# Changing an antibody Fv against a putative Se/S carrier protein

The target was a putative Se/S carrier protein-like domain-containing protein from Syntrophomonadaceae.

Target sequence, possibly a single domain: MDKSLFRTNDYCLFTFGSTSHALKAEAHLKRIGANFITIPTLREISASCGLSIKMYCDNREAYYCSIKENNILVDGVYHVTKRGNKLELQKIEGK

Starting Fv, numbered sequentially along each chain: VH: EVQLVESGGGLVQPGRSLRLSCAASGFTFDDYTMHWVRQAPGKGLEWVSGILYDGSLKGYADSVKGRFTISRDNAKNSLYLQMNSLRAEDTALYYCAKDGWSHFSDTWGFDVWGQGTMVTVSS VL: DIQMTQSPSSVSASVGDRVTITCRATQGIRAVLAWYQQKPGKAPKLLIYAADFLQSGVPSRFSGSGSGTDFTLTISSLQPEDFATYYCQQFSVITSTFGGGTKVEIK

A model of the two together, with the target as the first chain:
Amino acid sequence: MDKSLFRTNDYCLFTFGSTSHALKAEAHLKRIGANFITIPTLREISASCGLSIKMYCDNREAYYCSIKENNILVDGVYHVTKRGNKLELQKIEGK
Amino acid sequence: EVQLVESGGGLVQPGRSLRLSCAASGFTFDDYTMHWVRQAPGKGLEWVSGILYDGSLKGYADSVKGRFTISRDNAKNSLYLQMNSLRAEDTALYYCAKDGWSHFSDTWGFDVWGQGTMVTVSS
Amino acid sequence: DIQMTQSPSSVSASVGDRVTITCRATQGIRAVLAWYQQKPGKAPKLLIYAADFLQSGVPSRFSGSGSGTDFTLTISSLQPEDFATYYCQQFSVITSTFGGGTKVEIK
């Protein structure tokens, strides 16, 4: 695992509508050797379960497709940028 | 100054209940996941339970599942552990611990601990 | 169901010695692993998080390494104040498991 992911200020998140889907996604991504971290859902993101998956954005398409093929529902995909004390969130539309 | 102060420990008979409290100060309590960790006399650390920053998700060690309930009151900056059906093997010093991760902090570890409150379960 | 096996259970060493403590998970973990120092009568103190990140205020003689199932804590030159018990810990967001501990004794 690339340890810089623990401290990166530019990343992507998957959010989930239920804990069940979040845990299934975690188990699946772990099984395929994905480079990810499970984190608490950011307070700035409303109406989601409390678990989210953090990854480098370059990987988001491949991981999203793999999760979808395994009947795991992703509620939202976000691009997160942290600049000083500011948090910028962009919800990624479509695929 | 960041502090965690546990209370509610004591001597109880097996089968009885206790409620532990942890008062937090010096940080934004509702940004952080909180945990209980116990240590039996002369023994190692055992994680007991954790609760997400907003209380929406809870975890328990197998040894306490079904008997202990973790909760938090973010308005009072307080963490709780309700311990039911206590057993002799629950005898330990119980620590309150703060997870260091938030969207402002990438410290993936328990970076603040209280001094603990002693629970003794004896007939 | 991840268990952590820590070795050795104790070690006796002299000031200036290099001490290595190992921690093994029963299955691969995502390097969400921390190391703690605990002195008698005191709460644990975080030394290392994410396997090899040094916590602020911790002396540089402490270092961590490893990935997958095998992790190490190294004290490059043991000091008198390093007498303590050391614990590894793996965790996810709200669950965790500690290793059994390693007691470091200084002659």

Every structure and binding effect here is a computed prediction, presumably reasonable but never measured.

## Step 1: VH Y53K

VH Y53, in CDR-H2, lay against target P40 and R43 and hydrogen-bonded to the backbone of T41. With lysine there, the Fv was predicted to bind more weakly, and the starting design remained the incumbent.

Lysine kept the hydrogen bond but lost the packing, and neighboring VH L52 also left target P40. The flat ring probably provided a surface for proline and arginine that a flexible, positively charged chain could not match.

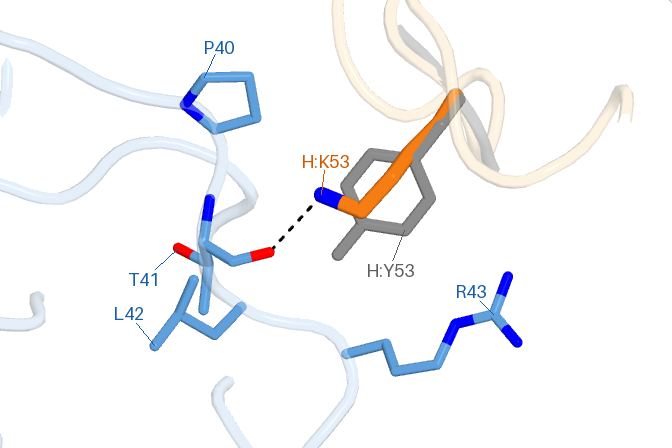
VH Y53K near target P40, T41, L42 and R43, with the old side chain gray, the new one orange and the target's residues blue. These views use one predicted model apiece and draw its polar contacts as dashes; the text goes by what most predictions agree on, which may be fewer bonds.

## Step 2: VL F53D + V93L

VL F53, in CDR-L2, rested on target R7, while VL V93, in CDR-L3, touched target T38, I39, P40 and L51. The pair of changes was predicted to weaken binding and was dropped.

Aspartate formed salt bridges with target K3 and R7, but leucine kept only the contact with L51. The new charge pairs may not have repaid the lost packing, although neither change can be blamed individually.

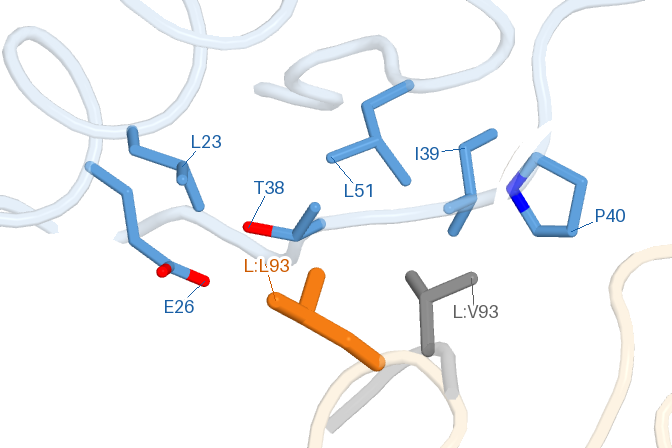
VL V93L, shown with target T38, I39, P40 and L51.

## Step 3: VH S56M

VH S56, in CDR-H2, only grazed target G50. Methionine left predicted binding about the same, so the incumbent stayed.

The longer side chain reached target C49. A contact at the rim of an interface may bury too little surface to offset the cost of immobilizing a flexible chain.

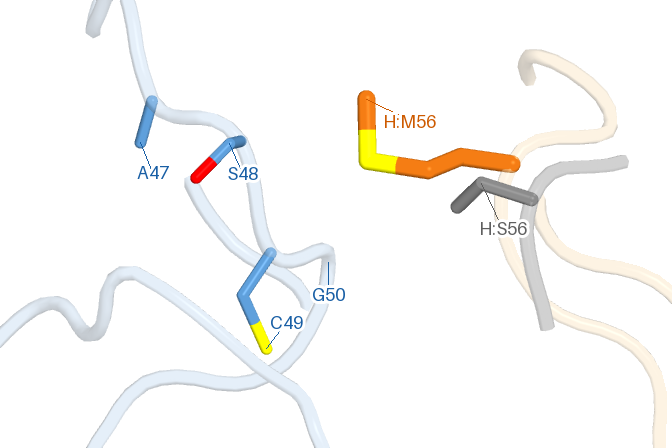
VH S56M beside target A47, S48, C49 and G50.

## Step 4: VH H103L

VH H103, in CDR-H3, met the target through a backbone hydrogen bond to K82. The leucine variant was predicted to bind more tightly and became the incumbent.

Leucine preserved that bond and added side-chain contacts with target L42, K82 and L87. VH F104 also settled against target K82, while VH D30 lost its salt bridge to target R43. The likely benefit was a side chain shaped to cover L42 and L87, which histidine had left unused.

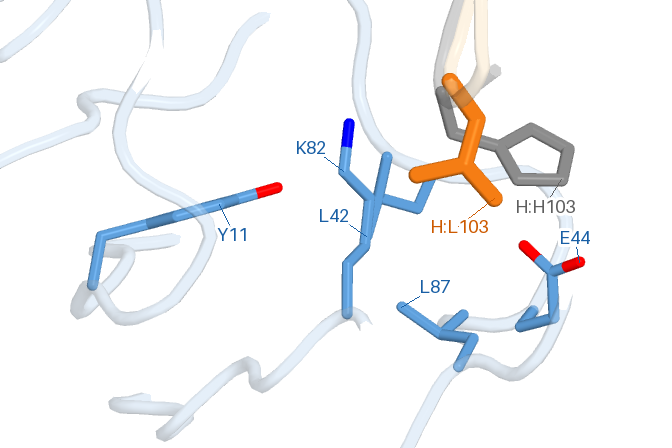
VH H103L among target Y11, L42, E44, K82 and L87.

## Step 5: VL V32L

VL V32, in CDR-L1, sat against target F6. Tighter binding was predicted with leucine, and the change was carried forward.

The partner was still F6, but contacts appeared elsewhere: VH D106 formed a salt bridge with target K82, VL R30 hydrogen-bonded to the backbone of target F36, and VL F53 reached target K3. Leucine branches farther from the backbone than valine, and perhaps fitted the ring in a way that seated the surrounding loops better.

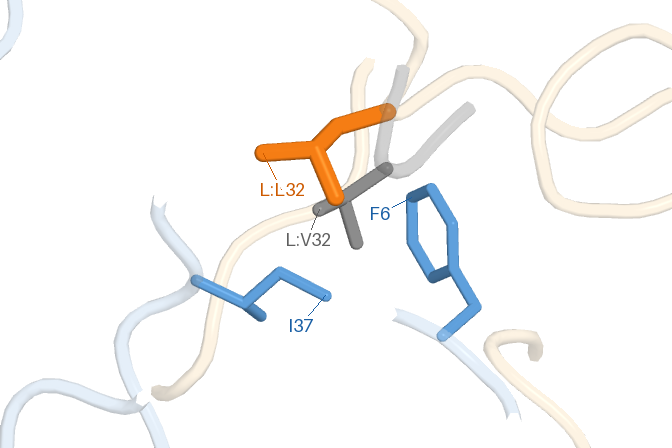
VL V32L next to target F6 and I37.

## Step 6: VH L57Y + VL A31D

VH L57, in CDR-H2, touched target L51, and VL A31, in CDR-L1, touched target K3 and F6. Together the changes were predicted to tighten binding, and both entered the incumbent.

Tyrosine spanned target T19 and L51, while aspartate kept alanine's partners. VL I94 gained target L23 and E26, though VL V93 lost target I39 and P40. The broader ring and a negative charge near K3 could each have helped, but no salt bridge to K3 appeared from VL D31, and the credit could not be divided.

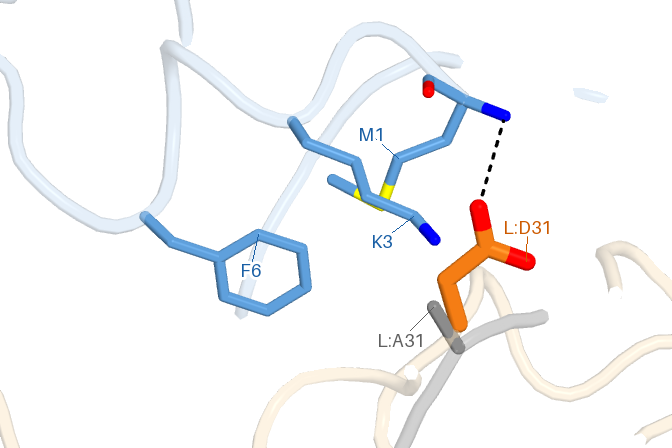
VL A31D with target M1, K3 and F6.

## Step 7: VL F53T

In the incumbent, VL F53 lay across target F6 and R7. The threonine variant was predicted to bind far more weakly and was discarded.

The complex could not be modelled with confidence, so there were no reliable new contacts to read. An aromatic ring suits both phenylalanine and arginine as partners, and its removal plausibly mattered, as it may have in step 2.

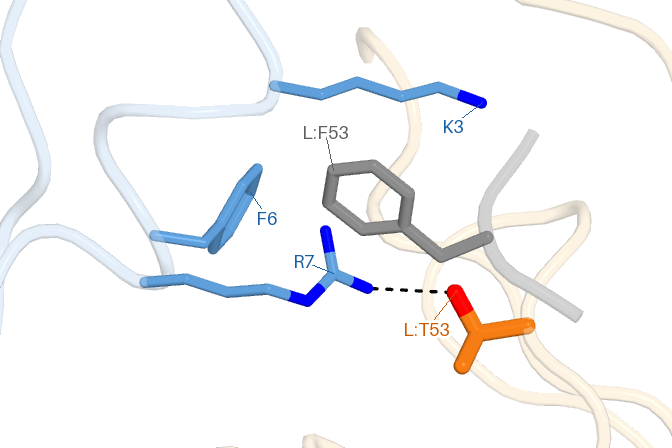
VL F53T near target K3, F6 and R7.

## Step 8: VL R30A

VL R30, in CDR-L1, touched target M1, K30 and F36, formed a salt bridge with E26 and hydrogen-bonded to the F36 backbone. It also sat close to the like charge of target K30. Alanine led to much weaker predicted binding, and arginine was retained.

The methyl group merely brushed target M1 and F6. Arginine's reach and polar bonds apparently outweighed any repulsion from the nearby lysine.

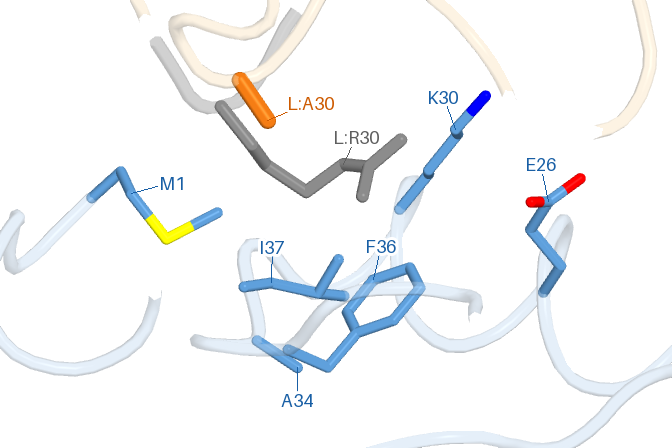
VL R30A with target M1, E26, K30, A34 and F36.

## Step 9: VL D31L

VL D31 was in contact with target K3 and F6. With leucine in its place, the Fv was predicted to bind far more weakly, leaving the incumbent unchanged.

Leucine kept both partners and added target M1. However, VH W108 lost its hydrogen bond to the backbone of target F6, and VL I94 left target L23 and E26. A bulkier, uncharged residue may have shifted the fit, so a local gain came with losses farther away.

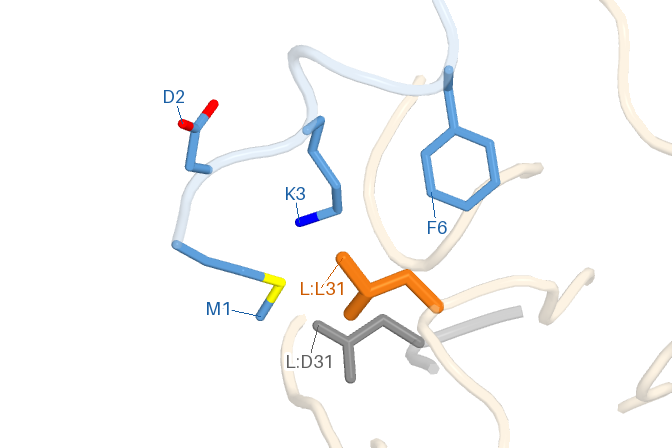
VL D31L beside target M1, D2, K3 and F6.

## Step 10: VH Y57N

VH Y57 covered target T19 and L51. Predicted binding became much weaker with asparagine, so tyrosine stayed.

Asparagine hydrogen-bonded to target T19 and the backbone of G50, but gave up the packing, and the salt bridge from VH D106 to target K82 disappeared. Hydrogen bonds that replace bonds to water often gain little. This site seemed to prefer nonpolar surface against L51, which both leucine and tyrosine had supplied.

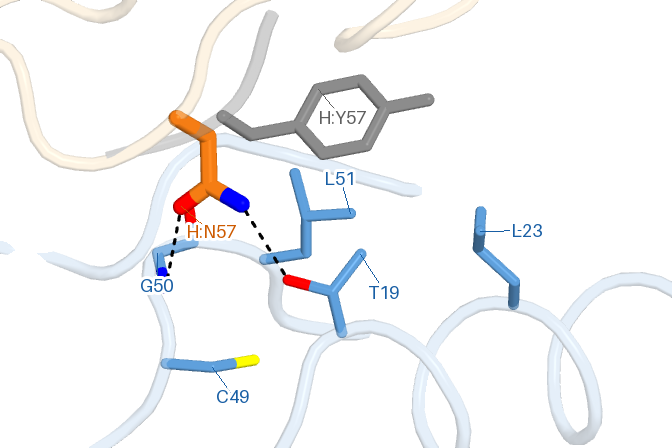
VH Y57N near target T19, L23, G50 and L51.

## Step 11: VH W101M + VL D31E

VH W101, in CDR-H3, rested on target I39 and P40, and VL D31 on target K3 and F6. The double variant was predicted to bind far more weakly and was not kept.

Methionine retained tryptophan's partners, whereas glutamate traded target F6 for M1. VH W108 again lost its backbone bond to target F6, and VH D106 moved its salt bridge from target K82 to R7. The echo of step 9 suggested that VL position 31 needs a short side chain, but losing the broad indole could equally have been responsible.

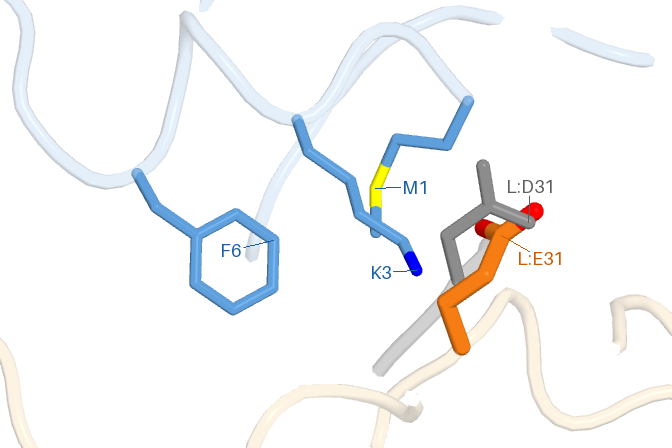
VL D31E alongside target M1, K3 and F6.

## Step 12: VH L103E

VH L103 touched target L42 and L87 and held a backbone hydrogen bond to K82. The glutamate variant was predicted to bind about as tightly, and leucine remained in the incumbent.

Glutamate still contacted L42 and L87. It lost the bond to K82, made one to the backbone of target R43, and approached the like charge of target E44. These effects may have cancelled. Covering the target's leucines thus seemed more important than having a wholly nonpolar side chain.

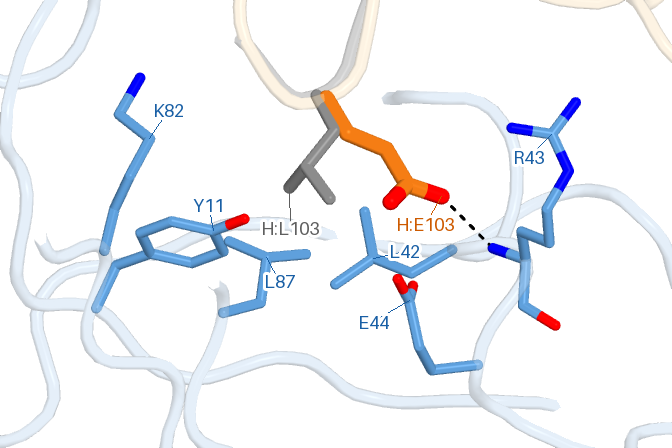
VH L103E among target L42, R43, E44, K82 and L87.

## Step 13: VH Y53Q

By now VH Y53 lay against target P40 and R43 and hydrogen-bonded to the backbones of T41 and R43. Glutamine was predicted to weaken binding greatly and was set aside.

Only the P40 contact survived, and VH Y57 also slipped off target L51. Because neutral glutamine fared poorly as well as lysine, charge alone was an unlikely explanation. Tyrosine's combination of a ring and a hydrogen-bonding tip probably suited this loop.

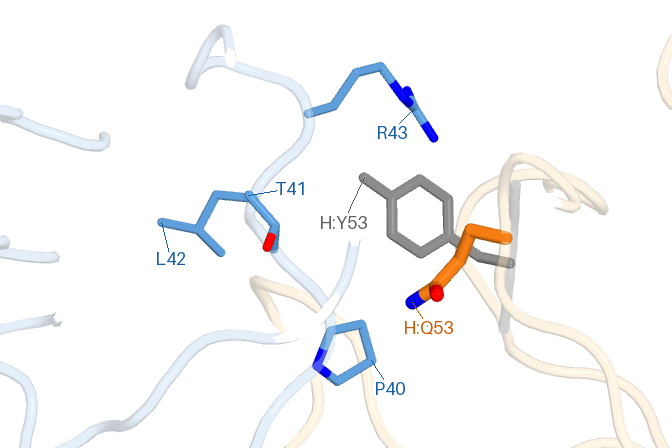
VH Y53Q beside target P40, T41, L42 and R43.

## Step 14: VH D106S

VH D106, in CDR-H3, touched target R7 and formed a salt bridge with K82. Far weaker binding was predicted for the serine variant, and the incumbent stood.

The modelled pose shifted, placing serine against target F6 and I37 with a hydrogen bond to K54. VH L103 lost its backbone bond to target K82 and its contact with L87. The negative charge between two basic residues may have helped hold CDR-H3 in register.

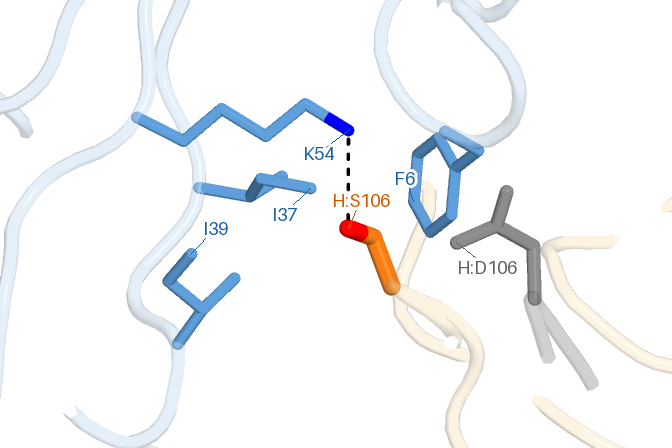
VH D106S with target F6, I37, I39 and K54, the old binder laid onto the new pose.

## Step 15: VL L32I

VL L32 leaned on target F6. Its isomer isoleucine was predicted to bind more weakly, so leucine was kept.

The F6 contact remained, but two gains from step 5 vanished: the VH D106 salt bridge to target K82 and the VL R30 bond to the target F36 backbone. Isoleucine, like valine, branches next to the backbone, suggesting that shape counted for more than size here.

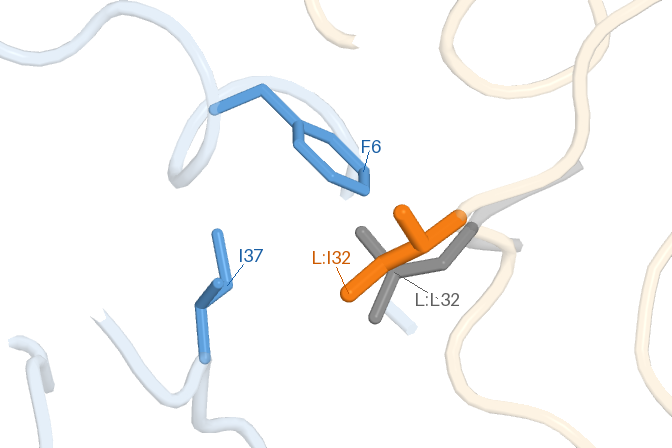
VL L32I with target F6 and I37.

## Step 16: VH D31E

VH D31, in CDR-H1, formed a salt bridge with target R43. Lengthening it to glutamate made no clear difference to predicted binding, and aspartate stayed.

Glutamate made only glancing contact with R43. The salt bridge therefore seemed to contribute little, as is common for charge pairs exposed to water.

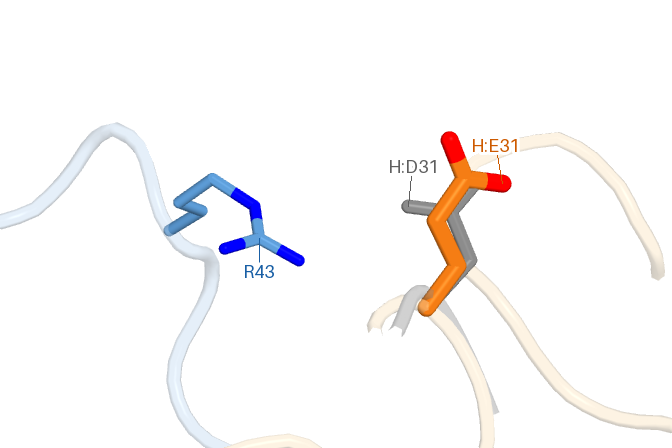
VH D31E near target R43.

## Step 17: VL V93F

In the incumbent, VL V93 touched only target T38. With phenylalanine, the Fv was predicted to bind much more weakly, and valine was retained.

The ring reached target T38, I39, P40 and L51. Yet VL I94 lost target L23, VH F104 lost target K86, and the VH D106 salt bridge to target K82 broke. The larger residue may have wedged the surfaces apart, a reading also compatible with leucine in step 2.

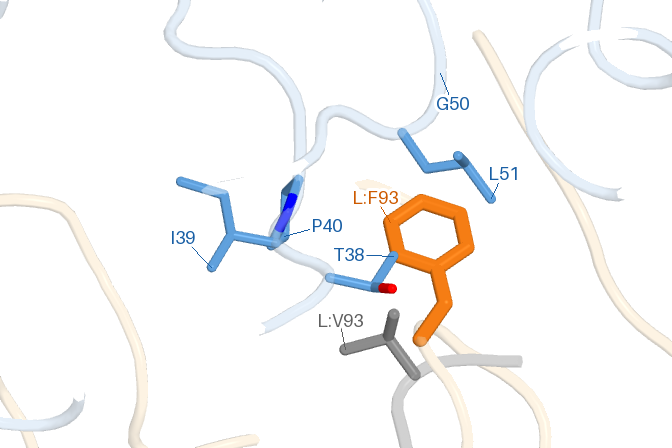
VL V93F among target T38, I39, P40, G50 and L51.

## What the predictions favor against this target

The best design was the incumbent from step 6, carrying VH L57Y + H103L and VL A31D + V32L. Its interface was modelled with confidence, and it was predicted to bind far more tightly than the starting Fv.

Final sequences: VH: EVQLVESGGGLVQPGRSLRLSCAASGFTFDDYTMHWVRQAPGKGLEWVSGILYDGSYKGYADSVKGRFTISRDNAKNSLYLQMNSLRAEDTALYYCAKDGWSLFSDTWGFDVWGQGTMVTVSS VL: DIQMTQSPSSVSASVGDRVTITCRATQGIRDLLAWYQQKPGKAPKLLIYAADFLQSGVPSRFSGSGSGTDFTLTISSLQPEDFATYYCQQFSVITSTFGGGTKVEIK

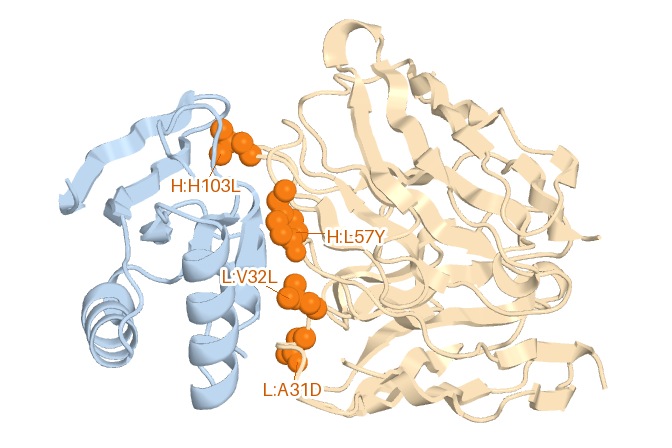
The whole final complex, with the target pale blue, the binder pale orange and the side chains that differ from the start as orange spheres.

Around target F6 and R7, the predictions favored leucine at VL 32, an aromatic ring at VL 53 and a short residue, here aspartate, at VL 31. VH W108 also covered target F6, I37 and I39, but was never varied. Along target I39 to R43, they favored tyrosine at VH 53, while the value of VH W101 was not isolated. Target T19 and L51 suited tyrosine at VH 57, and target L42 and L87 accepted either leucine or glutamate at VH 103.

The charged residues that appeared to matter were VL R30, facing target E26, and VH D106, between target R7 and K82. The changes tried at VH 31 and VH 56 had little predicted effect.

The predictions argued against replacing interface aromatics with polar side chains, adding bulk at VL 31 or VL 93, and branching next to the backbone at VL 32. They favored side chains that fitted their own patch while leaving the other loops seated.